How can a nanobody hold on to a surface that is partly greasy and partly charged? The site on this target, a bacterial DNA-directed DNA polymerase, mixes aromatic and aliphatic side chains with acids, bases and backbone groups. A binder must cover nonpolar surface without leaving polar atoms short of partners.

Target sequence, possibly a single domain: MDPSDPEQNVSTAPHRKIIHIDMDAFYASVEQRDNSDLCGKPVAVGGSAERGVVAAASYEARKFAVRSAMPSVTAKRQCPELIFVKPRFEVYKAISRQIRDIFAEHTPIIEPLSLDEAYLDVTENLQDIPLARDIALRIREKIKAETGLNASARARPGPR

Starting nanobody: QVQLQESGGGLVQAGESLRLSCAASGGTVIGLAMGWFRQAPGKEREFVASISILLEATYAMDFVKGRFTISRDNSKNTLYLQMNSLKPEDTAVYYCAASVEDSPRLPAEKYNYWGQGTQVTVSS

Backbone model:
């Protein structure tokens, strides 16, 4: 290790480079993307009926303590301006596949945790990019460019 | 209101099989992730296996791999656990659980709905 080298090209873990990716407020952000009337508004994806529950809440809704699994009547009481949208699971699955195709450009070793979350092992990545943080940035940028959606991506030592 | 009801438990001999069922009612979008947990006397509840409907993926603990198979019948809204080659160590109350999240790898705190449990007893 040469500490005077500004590249900081050193593995600090058992030689694995892992990126954790997740989408920001996934279901709700898809609905806000696809309907401009929902942009900037408190949105809950889920059923609005008396027996409905919130599957996902936009960041605006979360400011009113609206959370997943909350009864819809409770969520509406806490946030009277809350807009309910029915889930479009086939759309969410299609976007999830699109995002996984972006991951596959960098690594064949993808461990999906949900539709919107995965660990990527980029120890030997397909683009010859030496730093995991640079891979993470490129992935976030491409997700935004192709889907219009925001992702969080963090490089970390390999999970056990 | 969402209800989970387990069935299929009972007393069996070591080496035999059981199939647990969990019927879900009270909603059409419930249980995007569904799973089985178990609790032996004097032990903490432990995760056994789960399935994500949307991700179309299952996850199971190593101690049951090759012996237990989780599956779901979407037309009946029923979760199954096929338990083969049962051992006395598998004796426990088995709980069905469901989450509005779609990950099969959720801690117990993320499961929103729980059944009452069904007793499985495996004698030697």

Numbering is sequential along each chain, with no antibody scheme applied. All structures and outcomes here are computed, and none rests on a binding measurement. Each trial edits the nanobody and is compared with the template, the best design so far. Edits come in pairs, so neither can be judged alone.

Problem 1. Binder L32 in CDR1 rests against target F89. Binder D102 in CDR3 hydrogen-bonds to target Y27 and the L115 backbone, and lies against target S114 and L115, near the like charge of D116. What do L32V and D102N do?

Solution. They give a predicted loss. Both residues keep their contacts and the charge repulsion disappears, so the contacts do not explain the result.

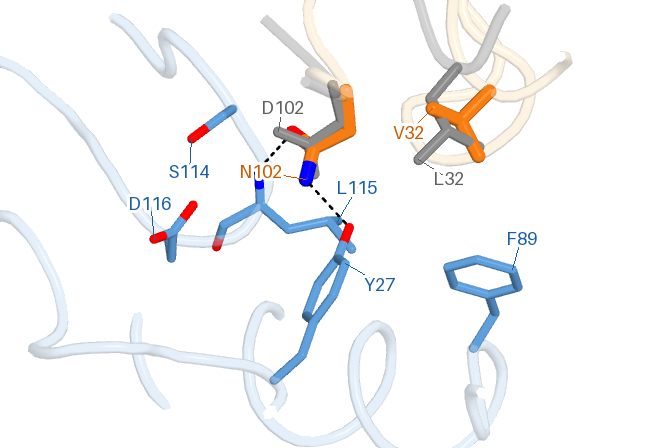
L32V and D102N near target Y27, F89 and S114 to D116, with old side chains gray, new ones orange and target residues blue. Here and below, any dashes link polar atoms that lie close in one sampled model; only those that persist from model to model count as bonds in the text.

Problem 2. Binder L54 in CDR2 lies against target F89, K93 and L115, while P104 in CDR3 grazes target L113. How do L54M and P104Y fare?

Solution. The pair is expected to reduce affinity. M54 keeps the same partners, and Y104 only brushes target P112 and L113. Flexible methionine may cost more to immobilize, while the tyrosine buries little in return.

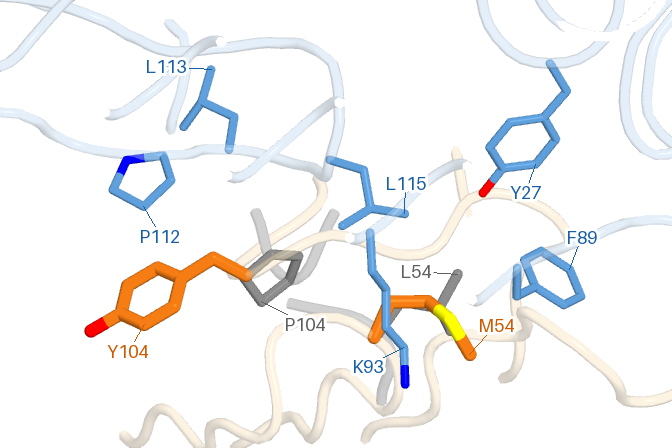
L54M and P104Y with target F89, K93, P112, L113 and L115.

Problem 3. Binder E101 skims target S68, and D102 bonds to target Y27 and L115. What follows from E101N and D102L?

Solution. A large predicted loss follows, and the binder cannot be placed reliably. Leucine cannot make aspartate's side-chain hydrogen bonds, which may contribute.

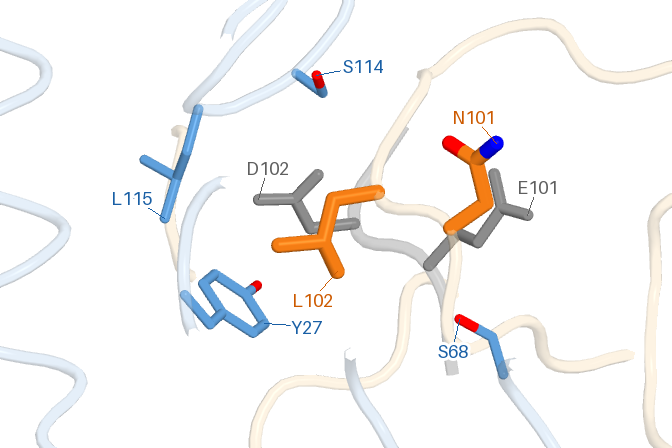
E101N and D102L with target Y27, S68, S114 and L115.

Problem 4. In CDR3, binder V100 sits against target S68 and A69, and S103 hydrogen-bonds to the backbone of target L113. What is the effect of V100A and S103T?

Solution. Modelled affinity falls sharply, leaving the binding geometry uncertain. Alanine offers less nonpolar surface, and threonine's branch could crowd the target strand.

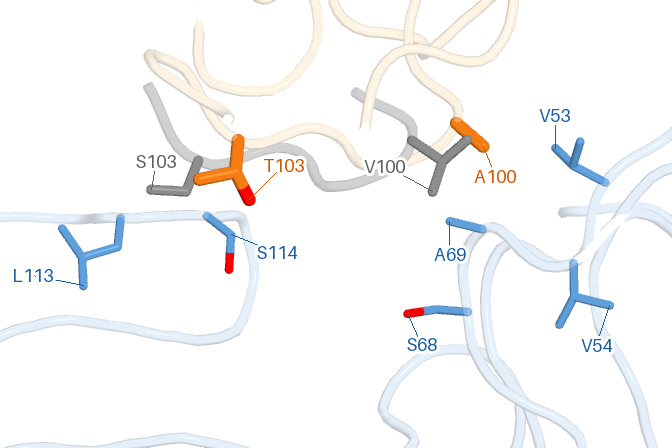
V100A and S103T with target S68, A69, L113 and S114.

Problem 5. Binder L32 meets target F89, and L55 in CDR2 covers target S114 and L115. What happens with L32F and L55S?

Solution. The result is a predicted loss. The nanobody binds in a different orientation, with F32 against target L113 and S114 and S55 lacking a lasting partner. Removing a leucine from this nonpolar patch plausibly loosens the original arrangement.

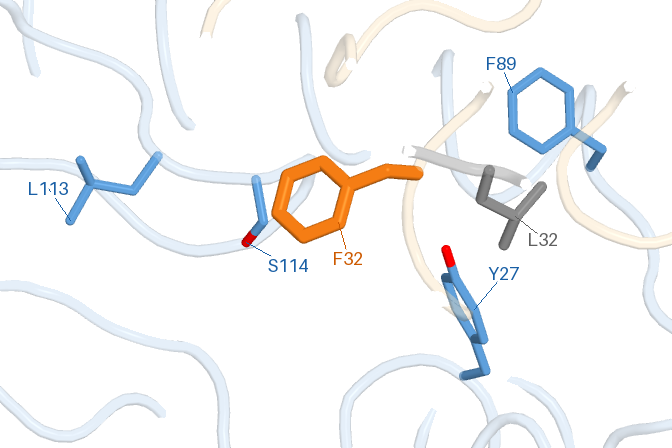
L32F with target Y27, F89, L113 and S114.

Problem 6. Binder L54 touches target F89, K93 and L115, and D102 bonds to target Y27 and L115. How do L54E and D102A compare?

Solution. They are expected to reduce affinity. The binder shifts, leaving E54 and A102 against target F89. Binder L55 trades target S114 for K93, K110 forms a salt bridge with target E117, and Y113 bonds to the target A69 backbone. These additions apparently cannot repay the lost hydrogen bonds and nonpolar cover.

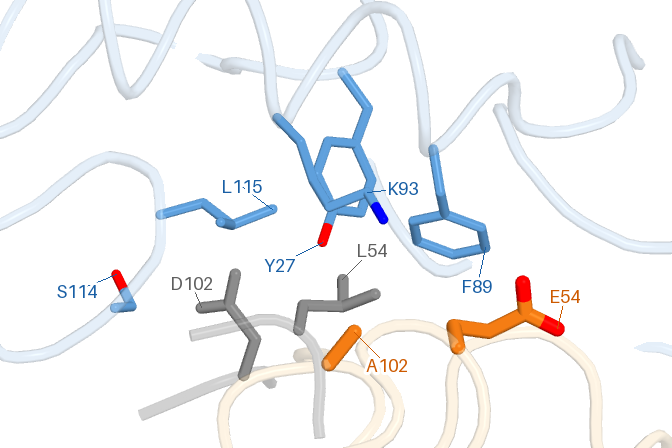
L54E and D102A with target Y27, F89, K93, S114 and L115.

Problem 7. In CDR3, binder R105 forms a salt bridge with target E111, and N112 rests on target A69. What comes of R105G and N112K?

Solution. The predicted loss is large, and no dependable complex emerges. Glycine cannot pair with target E111, a likely cost that a lysine elsewhere does not seem to offset.

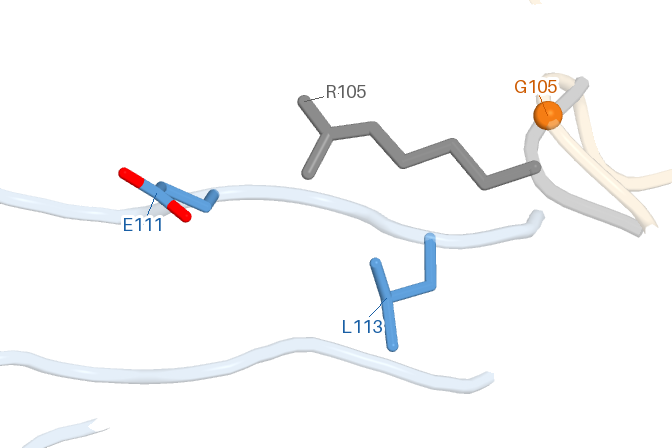
R105G, laid onto the template's pose, with target E111 and L113.

Problem 8. Binder L32 contacts target F89, and V100 contacts target S68 and A69. What do L32F and V100K bring?

Solution. They are expected to reduce affinity greatly, and the binder's placement is unresolved. Lysine may be too long and polar for valine's spot, though the phenylalanine could also interfere.

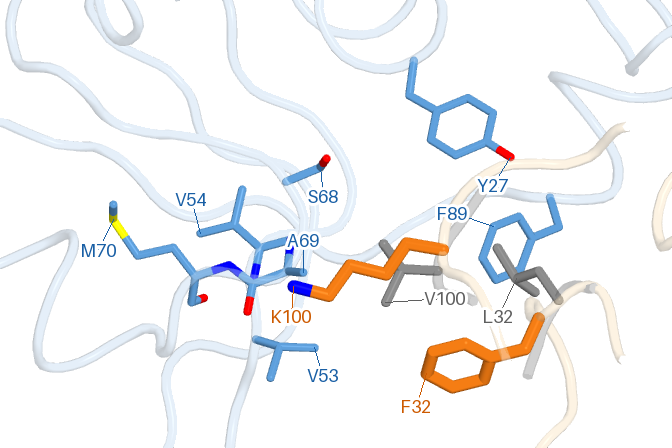
L32F and V100K, laid onto the template's pose, with target Y27, S68, A69 and F89.

Problem 9. Binder G26 in CDR1 just reaches target R51, and R105 pairs with target E111. How does the design respond to G26K and R105N?

Solution. It suffers a large predicted loss, with no trustworthy geometry. Asparagine is too short and uncharged to replace the salt bridge, and target R51 might repel the lysine.

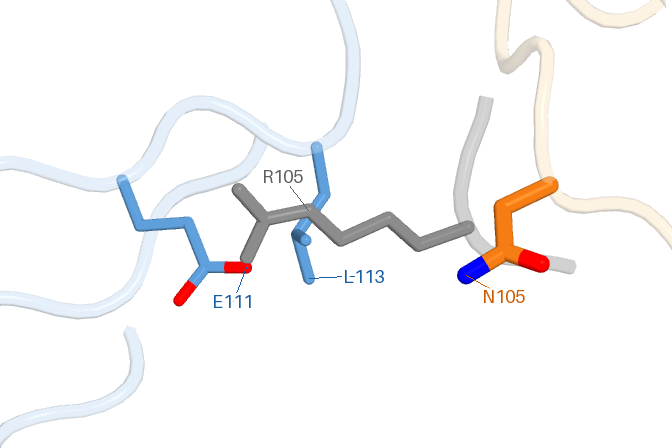
R105N with target E111 and L113.

Problem 10. Binder L32 lies on target F89, and S103 bonds to the target L113 backbone. Where do L32Y and S103R lead?

Solution. Predicted affinity is about unchanged, and the template stays. In a shifted complex, R103 touches target S114 and forms a salt bridge with target E117, while V100 reaches target A55. Y32 has no lasting partner, and D102 lets go of target S114 and L115. Gains and losses seem to cancel.

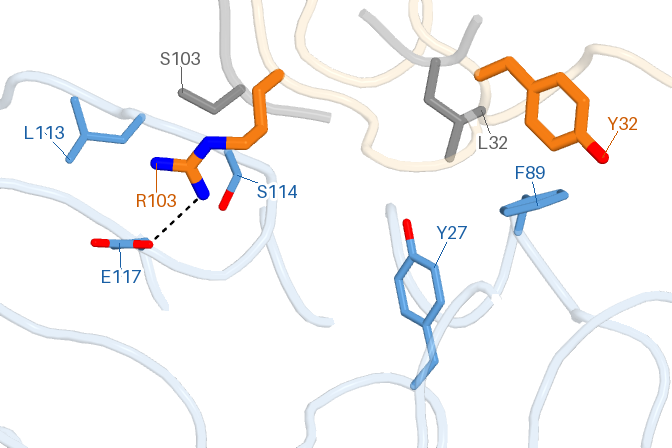
L32Y and S103R with target F89, L113, S114 and E117.

Problem 11. Binder L54 meets target F89, K93 and L115, and S103 bonds to target L113. What results from L54I and S103Q?

Solution. A large loss is predicted, without a reliable binding mode. Isoleucine branches closer to the backbone and glutamine is longer than serine, so either might fit poorly.

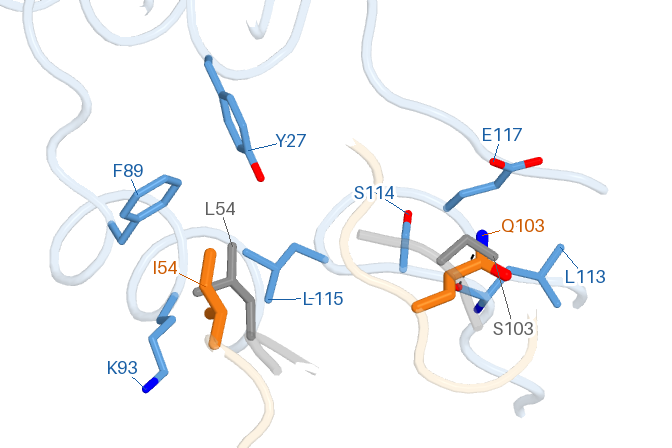
L54I and S103Q with target F89, K93, L113, L115 and E117.

Problem 12. Binder L32 rests on target F89, and Y113 in CDR3 brushes target V53. What do L32W and Y113V change?

Solution. They bring a predicted loss. The binder shifts, W32 only grazes target V53, and V113 has no stable contact. Binder I30 reaches target F89 and V100 reaches target A55, but D102 leaves target S114 and L115. The bulky ring may not fit where leucine did.

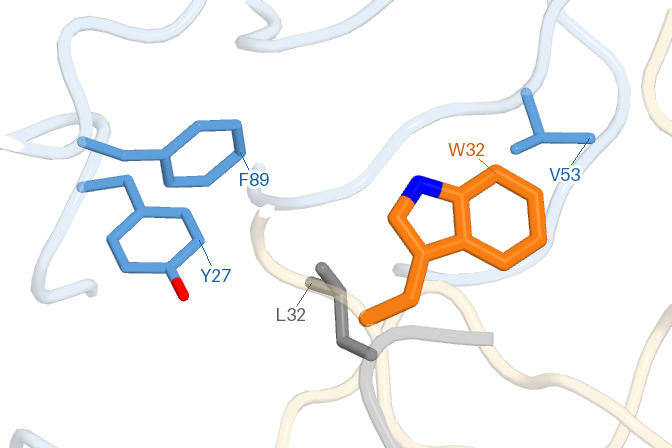
L32W with target Y27, V53 and F89.

Problem 13. Binder L54 lies against target F89, K93 and L115, and P104 grazes target L113. How do L54W and P104L fare?

Solution. They are expected to enhance affinity, and both enter the template. W54 keeps the same partners, probably covering them more fully. L104 nestles against target L113 and makes a backbone-to-backbone hydrogen bond with it. Unlike proline, leucine has a backbone NH, although the earlier tyrosine shows that an NH does not guarantee this bond. Binder L55 also reaches target L113, while D102 loses its hold on target S114 and L115.

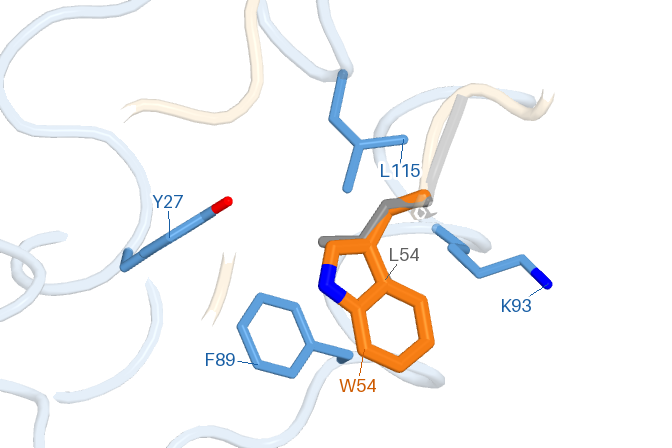
L54W with target Y27, F89, K93 and L115.

Problem 14. Binder I30 in CDR1 has no lasting partner, while R105 pairs with target E111 and lies along target L113. What follows from I30V and R105Y?

Solution. The predicted loss is large, and the complex is poorly defined. Tyrosine offers bulk without positive charge, so the missing salt bridge is the likelier cause.

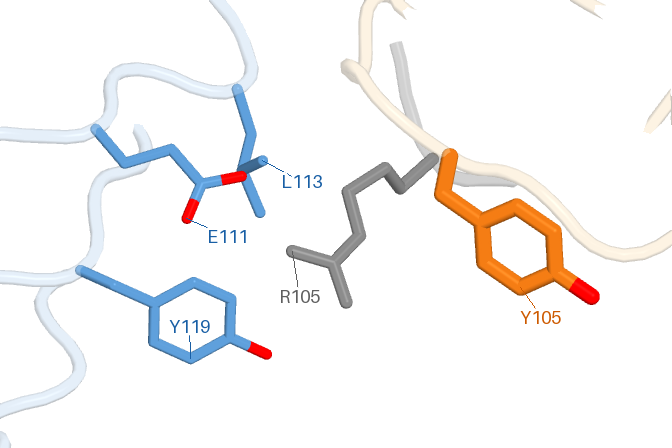
R105Y, laid onto the template's pose, with target E111, L113 and Y119.

Problem 15. Binder I30 makes no regular contact, and S103 now only skims target L113, S114 and E117. What is the effect of I30Y and S103N?

Solution. A predicted gain carries both into the template. Y30 lies against target P87 and F89, rings that suit an aromatic partner. N103 touches target L113 and S114 and hydrogen-bonds to target E117. Its amide may have a suitable reach, though the longer glutamine was tried on a different template.

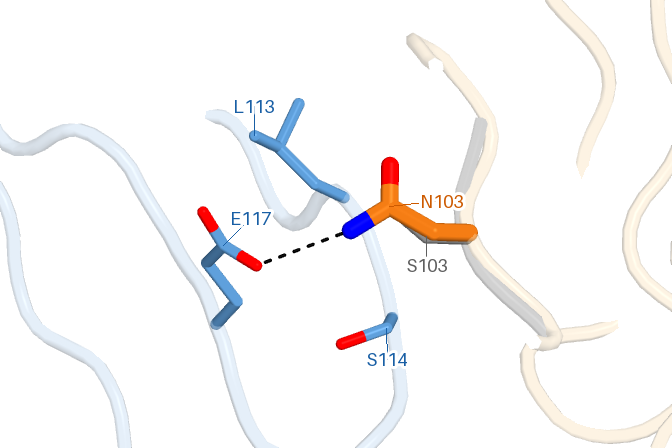
S103N with target L113, S114 and E117.

Problem 16. In CDR1, binder T28 has no persistent contact, and G31 brushes target F89. What happens with T28D and G31L?

Solution. The pair is expected to enhance affinity and joins the template. D28 rests against target R51, where opposite charges may help, although no salt bridge is modelled. L31 has no regular partner but might reshape the loop, since L32 gains contact with target Y27 and F89. Binder L55 moves from target L113 to L115, and N103 loses its packing against target L113 and S114.

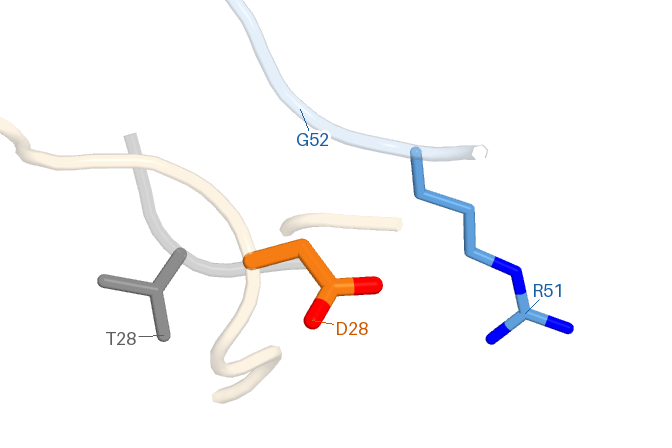
T28D with target R51 and G52.

Problem 17. Binder S52 in CDR2 grazes target S114, and R105 engages target E111 and L113. What comes of S52R and R105H?

Solution. They are expected to reduce affinity sharply. R52 merely brushes target L113, and H105 hardly reaches target E111 or L113. Binder D28 swaps target R51 for G47, and the D102 backbone bonds to target S114. Histidine, shorter and mostly neutral, seems a poor substitute for arginine.

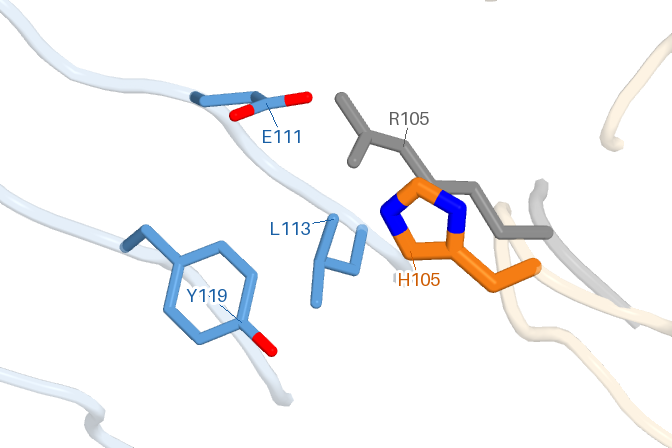
R105H with target E111, L113 and Y119.

Problem 18. Binder L32 lies against target Y27 and F89, while L104 has both packing and a backbone bond with target L113. What do L32E and L104K do?

Solution. They produce a large predicted loss. Both keep their partners, E32 adds a hydrogen bond to target Y27, and W54 picks up target K93. K104 pairs with target E111, but R105 loses that salt bridge, D28 leaves target R51, and D102 loses a bond to the target L115 backbone that it had regained. Lysine appears just to displace arginine, and putting charges against nonpolar surface probably costs hydration.

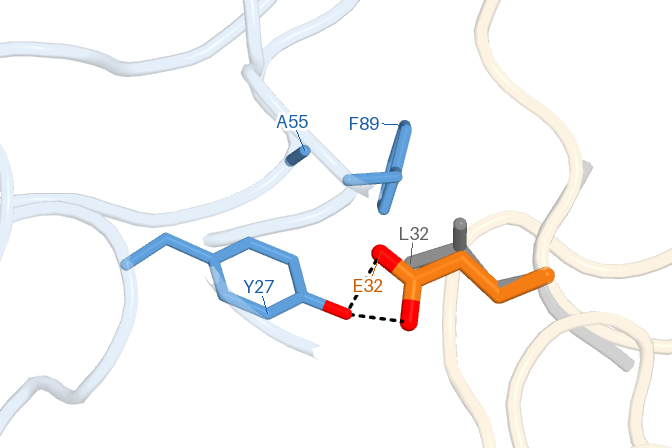
L32E with target Y27, A55 and F89.

The best design overall comes from trial 16. It carries T28D, I30Y, G31L, L54W, S103N and P104L, with a confidently modelled interface and a large predicted gain over the start.

Final nanobody: QVQLQESGGGLVQAGESLRLSCAASGGDVYLLAMGWFRQAPGKEREFVASISIWLEATYAMDFVKGRFTISRDNSKNTLYLQMNSLKPEDTAVYYCAASVEDNLRLPAEKYNYWGQGTQVTVSS

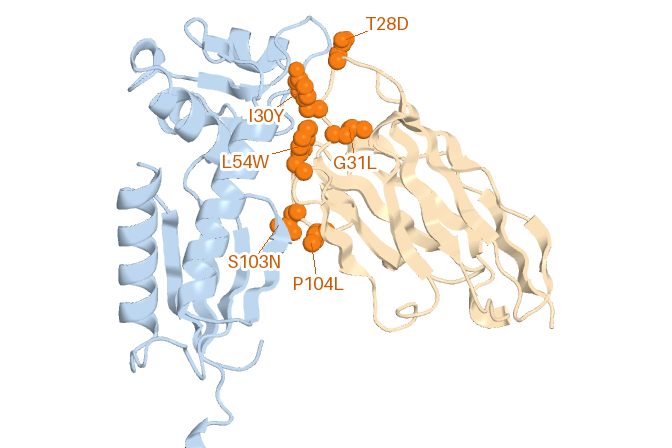
The final complex, with the target pale blue, the binder pale orange and side chains that differ from the start as orange spheres.

The predictions favor nonpolar cover around target F89 and L115, supplied by binder Y30, L32, W54 and L55. Aromatic rings appear to suit positions 30 and 54, whereas no pair that replaced L32 gives a predicted gain. Small nonpolar side chains, binder V29 and V100, meet target V53, with V100 also on target A69.

Along the target's strands, the predictions favor leucine at binder 104 against L113, asparagine at 103 bonding to E117 and, most consistently, arginine at 105 paired with E111. Every pair that removes this arginine brings a large predicted loss. The favored design also keeps binder D102 bonded to the target L115 backbone, despite nearby target D116, and sets acids beside target bases, E56 with K93 and D28 with R51.

Although paired edits leave individual effects uncertain, the predictions argue against placing charges on the nonpolar patch, shrinking binder L55 or V100, and adding a lysine that competes with R105 for target E111.